The target is a Sel1 repeat family protein from Vibrionaceae.

Target sequence: MKQDFNKSAHFLEGAAKSGDAKSQFRYSALLLDGKGTPKNEAMALHYSKLAADNNYPDALYTTALMYFNGFGTEKNHDLALYYAEKAMKKGDSEASKLVKHIKSKKKKLFGLFN

Starting antibody Fv, with each chain numbered sequentially: VH: QVQLVQSGAEVKKPGASVKVSCRASGYTVEDDQTHWVRQAPGQGLEWMGWSFSLFGLLNYTQKFQGRVTLTTDTSINTAYMELSRLRPDDTAVYYCAREVDTPSQQSYLEPWGQGTLVTVSS VL: QSVLTQPPSASGSPGQSVTISCTGTSNDVGGYNYVSWYQHHPGKAPKLMIYENSKRPSGVPDRFSGSKSGNTASLTVSGLQAEDEADYYCNSKEVFTYQVFGGGTKLTVL

Predicted complex (target, then binder):
């Protein structure tokens, strides 16, 4: 089945601007991949963060990954940890894996560079 | 010691695919981004993309969209780059490299593999 | 896709210094972006010489130095030796997650 990303992106943009957290998260995914809208990592982060700050569960982990890998922003391990820990407290097992990884990497970086 | 060892040279015909392996030792390959960079004869280095297998993430240039597949086999600590629908201008040495994060949350690429020559000729 | 601008060649006599430039924009070399330099002898793996504009990894001689001003980064090789003859590439990030390389500079030791 052929998806019409142009229509989905336009519809989701309207709902996302009106503050719907689910629509914000879904629109952020289209922006990140450039589906139905030009790829825009900074706007993808903006909407993912809005949804995450409204406690939309899938957005918490995704926002953490975006900060950790630098999608739409400079890498920020502290903000990545902040959002990953919030997702982990909501039972997200992938977020638990990310929290452990961030802490381990900080420890390895300290040993390697000190 | 941290090391990346790549598979041997390949000769392919146009339209075929090639799969280059990159075996890591001294670290767990899924824990860091693995980058792929190529150098065509007489040309400079061209960045292709990276994979981060622990989290199932990929990032690559649109030039290679639909033709490049980046995978990892964690059981043998090995990353793979597969390039399909080969053309003669895909003839290049292909390198893998590990991304290392710094305390400033910047990065660089080290180590690099020794390179894999892929020749595409009719 | 961008390519950072480097001179295609540079040369110097043994014992002299040479500086290789790498020019980009405020979206890659300029601003908060950090520049790395890689040495590449044909047939071998590239080797990191400079990271974060001016830092040397362990094992790189202190005759290799780096700097950045505005949208231009520089690699200086002092006390030139025959083994310094190689290709040199600058590298920066573009759009946060993409890497961009310079076109490369062939350094010849005369």
């Amino acid at each position: 089945m052929k998806q019409d990303f142009n229509k989905s992106a336009h519809f989701l943009e309207g709902a996302a601007k009106s503050g719907d957290a689910k629509s914000q998260f879904r629109y952020s995914a289209l922006l990140l991949d450039g589906k139905g809208t030009p790829k825009n990592e900074a706007m993808a982060l903006h909407y993912s963060k809005l949804a995450a700050d409204n406690n939309y569960p899938d957005a918490l982990y995704t926002t953490a990954l975006m900060y950790f890998n630098g999608f739409g922003t400079e890498k920020n391990h502290d903000l990545a940890l902040y959002y990953a820990e919030k997702a982990m407290k909501k039972g997200d097992s992938e977020a638990s894996k990310l929290v452990k990884h961030i802490k381990s990497k900080k420890k390895k970086l300290f040993g390697l560079f000190n | 010691q941290v090391q990346l060892v790549q598979s041997g040279a390949e000769v392919k015909k146009p339209g075929a695919s090639v799969k280059v392996s990159c075996r890591a030792s001294g670290y767990t390959v899924e824990d860091d981004q693995t980058h792929w960079v190529r150098q065509a004869p007489g040309q400079g280095l061209e960045w292709m993309g990276w994979s981060f297998s622990l989290f199932g993430l990929l990032n690559y240039t649109q030039k290679f969209q639909g033709r490049v597949t980046l995978t990892t086999d964690t059981s043998i600590n090995t990353a793979y780059m597969e390039l399909s629908r080969l053309r003669p201008d895909d003839t290049a040495v292909y390198y893998c490299a590990r991304e290392v994060d710094t305390p400033s949350q910047q990065s660089y690429l080290e180590p690099w593999g020794q390179g894999t020559l892929v020749t595409v000729s009719s | 896709q961008s390519v950072l601008t480097q001179p295609p060649s540079a040369s110097g006599s043994p014992g002299q210094s040479v500086t290789i430039s790498c020019t980009g924009t405020s979206n890659d070399v300029g601003g908060y972006n950090y520049v790395s330099w890689y040495q590449h002898h044909p047939g071998k793996a590239p080797k990191l010489m400079i990271y974060e504009n001016s830092k040397r990894p362990s094992g790189v001689p202190d005759r290799f130095s780096g700097s950045k001003s505005g949208n231009t980064a520089s690699l200086t090789v002092s006390g030139l030796q025959a083994e310094d003859e190689a290709d040199y590439y600058c590298n920066s990030k573009e759009v946060f997650t993409y890497q961009v390389f310079g076109g490369g500079t062939k350094l010849t030791v005369l």

All structures here are computed models, and every binding outcome is a prediction drawn from them rather than a measurement.

The predicted affinity conferred by heavy-chain F52E falls far below that of the starting design. Phe52, in CDR-H2, lies against the target's Phe68 and Asn69, while the glutamate variant has no reliable modeled pose. A charged carboxylate is probably a poor substitute for a ring beside an aromatic neighbor.

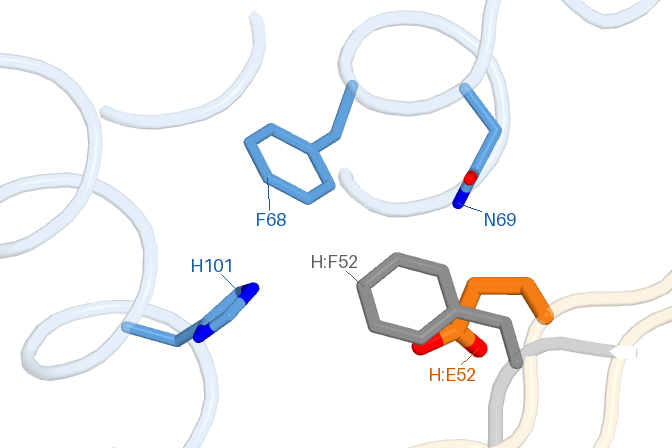
Heavy-chain F52E near target Phe68, Asn69 and His101, with the old side chain gray, the new one orange and target residues blue. The close-ups each come from a single predicted structure, whose polar contacts are dashed; the description keeps to bonds found in a majority of the models.

The variant combining heavy-chain Q105N with light-chain N33S/T97S is expected to bind more strongly, and it becomes the parent sequence. In CDR-H3, Gln105 hydrogen-bonds to the backbone of target Asn76 and His77. The shorter Asn105 keeps the His77 bond and still rests against Lys75 and Asn76. Light-chain Ser97 preserves threonine's hydrogen bond to target Glu41 and its contact with Phe71, while light-chain position 33 makes no lasting contact either way. These contacts do not explain the gain, and no single swap can be credited.

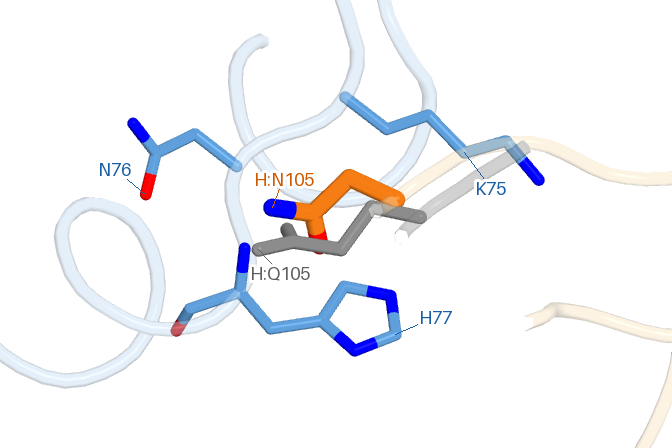
Heavy-chain Q105N beside target Lys75, Asn76 and His77.

Heavy-chain L54W/F55Y is predicted to weaken binding greatly. In the parent sequence, Leu54 touches target Lys97 and His101 and hydrogen-bonds to Lys97 through its backbone, while Phe55 nestles among target Leu65, Lys97, Leu98 and His101. The variant cannot be placed with confidence. Added bulk, or a hydroxyl among the leucines, may disrupt this fit.

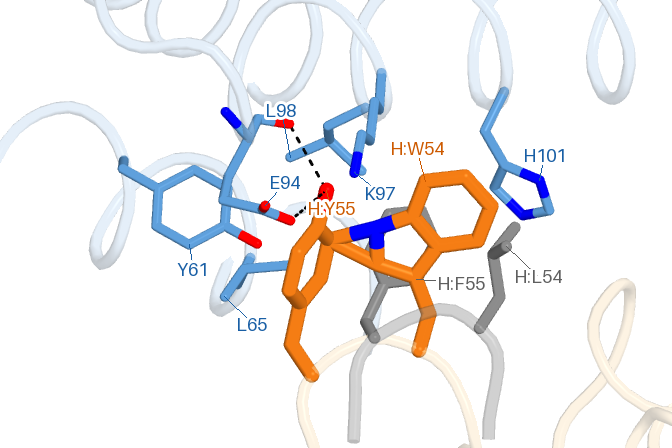
Heavy-chain L54W/F55Y with target Leu65, Lys97, Leu98 and His101.

Against the parent sequence, heavy-chain E99Q/P103F/S107W is computed to be much worse. These CDR-H3 swaps remove the charge that pairs Glu99 with target Lys75, replace the proline resting on target Phe113, and put a large ring where Ser107 only grazes Lys75. No dependable pose emerges, and any of the three could be responsible.

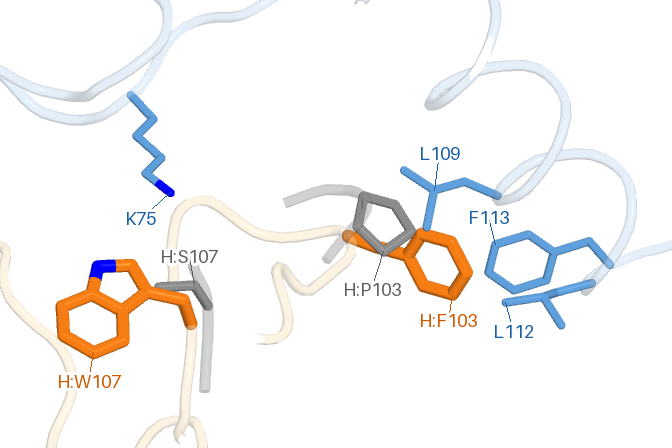
Heavy-chain P103F/S107W near target Lys75, Leu109 and Phe113.

The modeled affinity with light-chain G30R trails that of the parent sequence. Neither glycine nor arginine at this CDR-L1 position holds a contact with the target. Elsewhere, light-chain Tyr32 loses touch with target Glu74, while light-chain Tyr98 gains a hydrogen bond to target Lys39. The effect seems indirect, perhaps through loop shape.

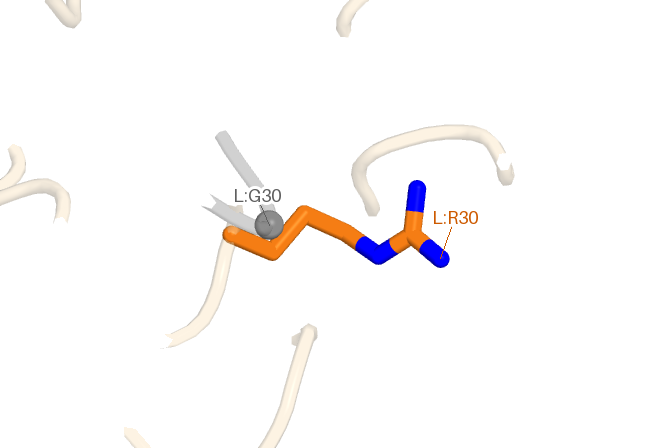
Light-chain G30R, with no target residue close enough to draw.

The variant carrying heavy-chain L54M and light-chain Y32K/Y98W is expected to bind far less strongly. Met54 still touches target His101 but loses both of leucine's interactions with Lys97. Light-chain Lys32 stays against target Glu74 without forming a salt bridge, and Trp98 gives up tyrosine's faint contact with target Lys39. The losses are spread over both chains, so the cause is unresolved.

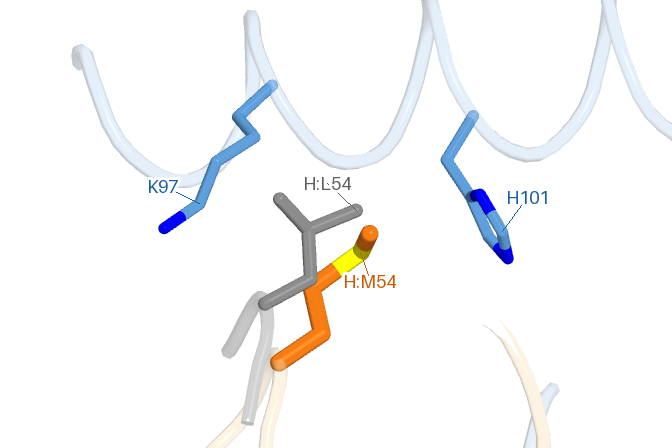
Heavy-chain L54M beside target Lys97 and His101.

Light-chain Y32N is predicted to leave binding about unchanged, and the parent sequence stays. Asparagine lies against target Glu74 as tyrosine does, although heavy-chain Leu54 loses its packing against target Lys97. An aromatic ring appears unnecessary at this CDR-L1 position.

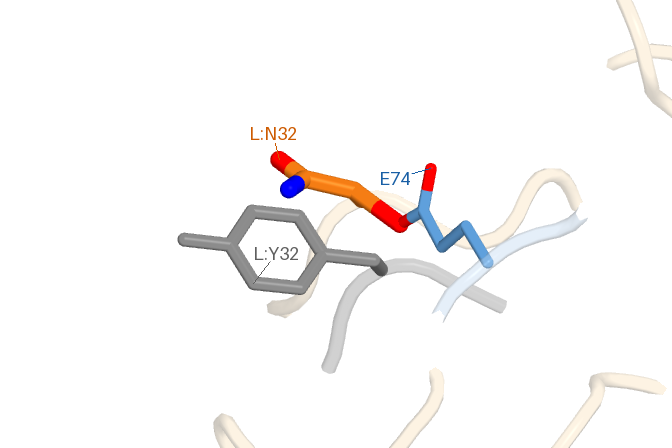
Light-chain Y32N beside target Glu74.

Compared with the parent sequence, heavy-chain S107R with light-chain Y51E is far worse in the predictions. Arg107 reaches the backbone of target Asn69 with a hydrogen bond, but also brings a positive charge close to Lys75. In the light-chain framework, Glu51 gives up tyrosine's contact with target Phe113. Other contacts shift too, with heavy-chain Asp31 releasing target His101 and heavy-chain Asp101 engaging it. Charge repulsion and lost aromatic packing are both plausible costs.

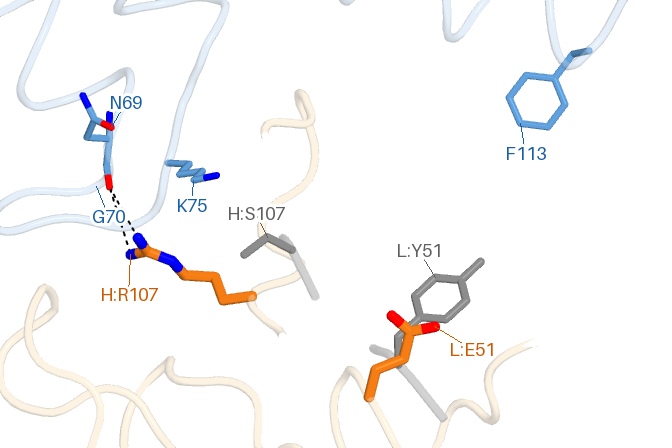
Heavy-chain S107R and light-chain Y51E with target Asn69, Lys75 and Phe113.

The computed affinity conferred by heavy-chain L54K lies far below that of the parent sequence. Leucine offers a compact nonpolar surface to target Lys97 and His101, whereas the lysine variant yields no trustworthy pose. Repulsion from Lys97 may contribute, though the uncharged tryptophan and methionine also appear in poorly scoring combinations, so leucine's shape may matter as well.

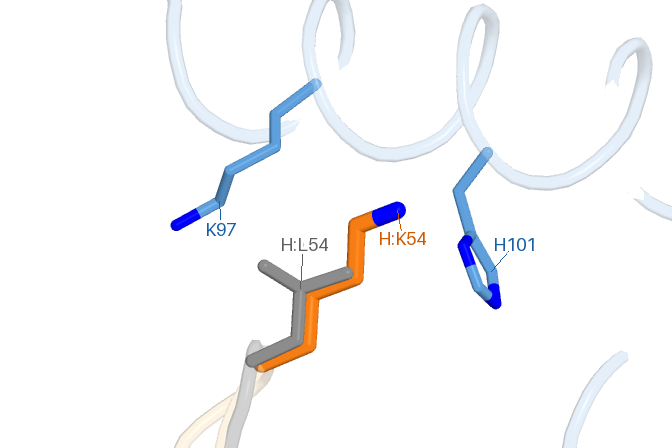
Heavy-chain L54K laid onto the earlier design's pose, beside target Lys97 and His101.

The variant with heavy-chain N105A and light-chain Y98F is expected to bind much less strongly. Ala105 loses asparagine's hydrogen bond to the target His77 backbone and only skims Glu74 and Lys75. Light-chain Phe98, like the tyrosine before it, hardly reaches target Lys39. The contacts point toward position 105, although the swaps are not separated here.

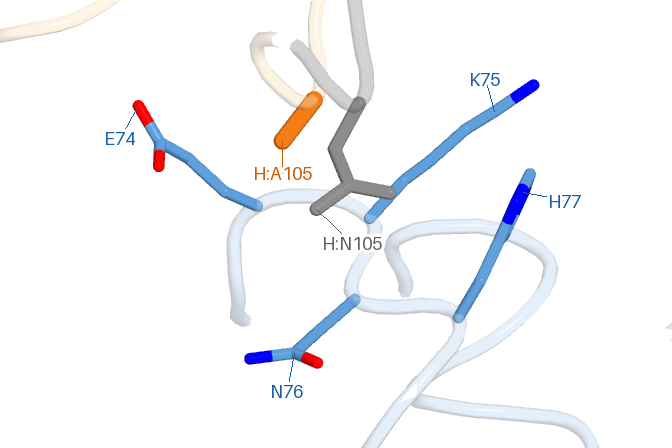
Heavy-chain N105A near target Glu74, Lys75, Asn76 and His77.

Heavy-chain W50F/F52T is predicted to weaken binding sharply. Together, Trp50 and Phe52 cover target Phe68, Asn69 and Phe71. Both swaps shrink the side chain, and the model finds no convincing pose, suggesting that this aromatic patch needs broad ring surfaces against it.

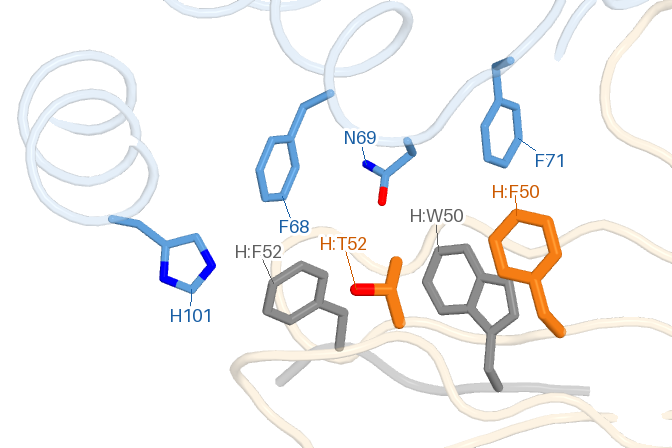
Heavy-chain W50F/F52T with target Phe68, Asn69 and Phe71.

Set against the parent sequence, heavy-chain Q33N/D101N/P103V is modeled as much worse, with no credible pose. The swaps shorten the CDR-H1 side chain that hydrogen-bonds to target Asn69, neutralize the aspartate that bridges target Lys75 and Lys105, and remove the proline against target Phe113. Losing both salt bridges is a plausible cause, but it is not tested alone.

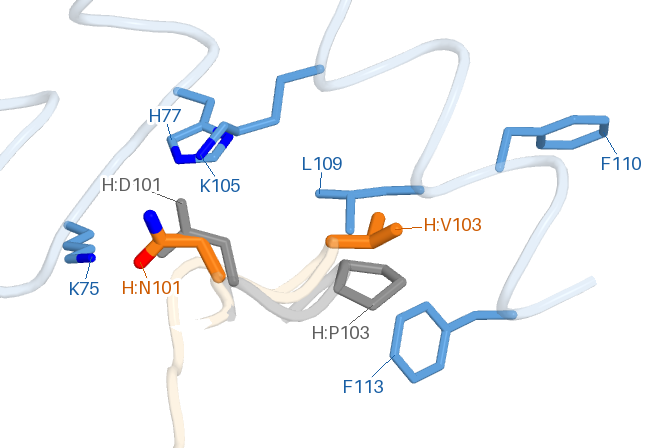
Heavy-chain D101N/P103V laid onto the earlier design's pose, near target Lys75, Lys105 and Phe113.

The predicted affinity conferred by heavy-chain S107T with light-chain V95G exceeds that of the parent sequence, and both swaps are carried forward. Threonine's extra methyl group turns a glancing contact with target Lys75 into real packing, without arginine's charge or tryptophan's bulk. Gly95, in CDR-L3, gives up only a marginal contact with target Glu41. Light-chain Lys93 no longer sits close to the like-charged target Lys75, light-chain Tyr98 hydrogen-bonds to target Lys39, and heavy-chain Asp101 touches target Leu109. Either swap could drive the gain.

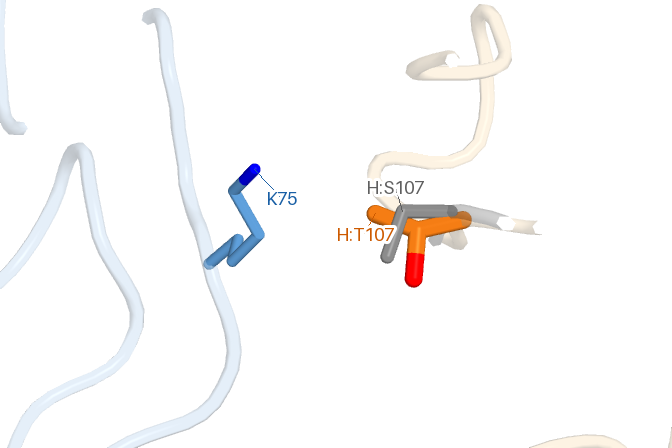
Heavy-chain S107T beside target Lys75.

The light-chain F96G/Y98P variant is expected to bind less strongly than this new parent sequence. Phe96 lies along target Gly72, Thr73 and Glu74, a loop that glycine merely brushes, and Pro98 loses the hydrogen bond to target Lys39. Between them, Ser97 lets go of target Glu41 and Phe71, so CDR-L3 seems to loosen as a whole.

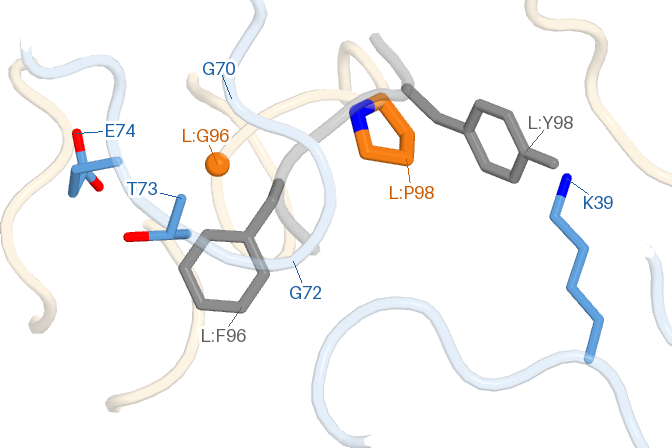
Light-chain F96G/Y98P near target Lys39, Gly72, Thr73 and Glu74.

Heavy-chain F52W is predicted to weaken binding severely. Tryptophan keeps an aromatic ring at the position facing target Phe68 and Asn69, yet the variant has no reliable pose. Taken with the glutamate and threonine variants, this suggests a site that needs both phenylalanine's nonpolar character and its size.

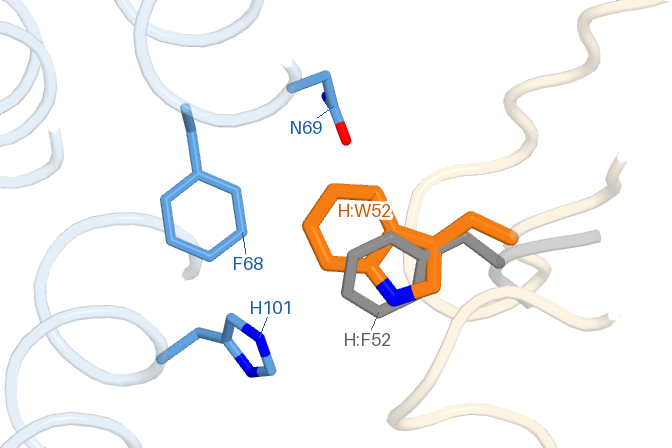
Heavy-chain F52W near target Phe68, Asn69 and His101.

Relative to the parent sequence, heavy-chain N105V is computed to be worse. Valine makes contact with target Lys75 and His77 but loses Asn76 and the hydrogen bond to the His77 backbone. Glutamine and asparagine both make that bond, while alanine and valine cannot, so a polar amide probably matters more here than packing alone.

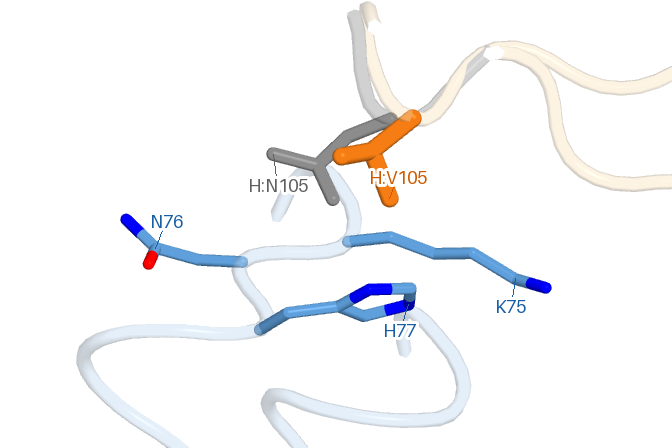
Heavy-chain N105V beside target Lys75, Asn76 and His77.

The modeled affinity conferred by heavy-chain Q33H surpasses that of the parent sequence, and the swap is kept. Histidine preserves glutamine's hydrogen bond to target Asn69, while heavy-chain Phe52 trades its contact with Asn69 for one with target His101. The more rigid ring may hold the bond better, but the contacts do not settle the reason.

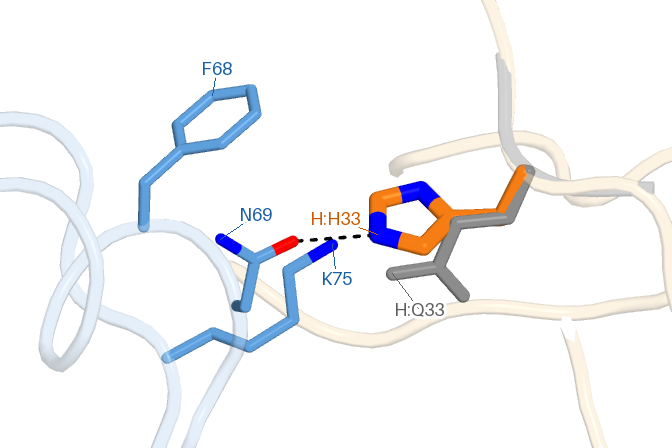
Heavy-chain Q33H with target Phe68, Asn69 and Lys75.

The best design overall carries heavy-chain Q33H/Q105N/S107T and light-chain N33S/V95G/T97S. It has a confidently modeled interface and is predicted to bind far more strongly than the starting design.

Final sequence: VH: QVQLVQSGAEVKKPGASVKVSCRASGYTVEDDHTHWVRQAPGQGLEWMGWSFSLFGLLNYTQKFQGRVTLTTDTSINTAYMELSRLRPDDTAVYYCAREVDTPSNQTYLEPWGQGTLVTVSS VL: QSVLTQPPSASGSPGQSVTISCTGTSNDVGGYSYVSWYQHHPGKAPKLMIYENSKRPSGVPDRFSGSKSGNTASLTVSGLQAEDEADYYCNSKEGFSYQVFGGGTKLTVL

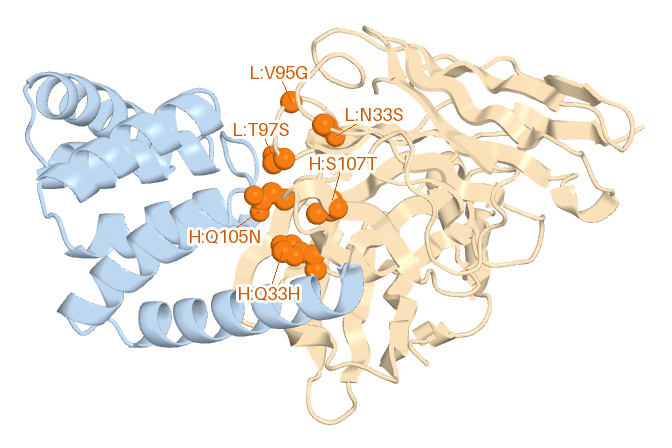
The whole final complex, with the target pale blue, the binder pale orange and side chains that differ from the start as orange spheres.

For this target, the predictions favor a closely fitted, nonpolar CDR-H2. Heavy-chain Trp50 and Phe52 cover target Phe68, Asn69 and Phe71, while heavy-chain Leu54 and Phe55 meet target Lys97, Leu98 and His101. Single swaps make the case strongest for Phe52 and Leu54. Around this core, the models favor acids facing the target's Lys75 and Lys105, supplied by heavy-chain Asp32, Glu99 and Asp101, although none is tested alone.

On the heavy chain, they also favor histidine at 33 for target Asn69, an amide at 105 for the target His77 backbone, proline at 103 against target Phe113, and a small neutral residue such as threonine at 107. On the light chain, Phe96 packs along the target's Gly72 to Glu74 loop, and the hydroxyls of Ser97 and Tyr98 reach target Glu41 and Lys39, while position 32 tolerates asparagine. The changes to avoid, by these predictions, are charged or resized side chains in the CDR-H2 core, positive charge near target Lys75 or Lys97, and stripping the CDR-H3 and CDR-L3 side chains of their salt bridges and hydrogen bonds.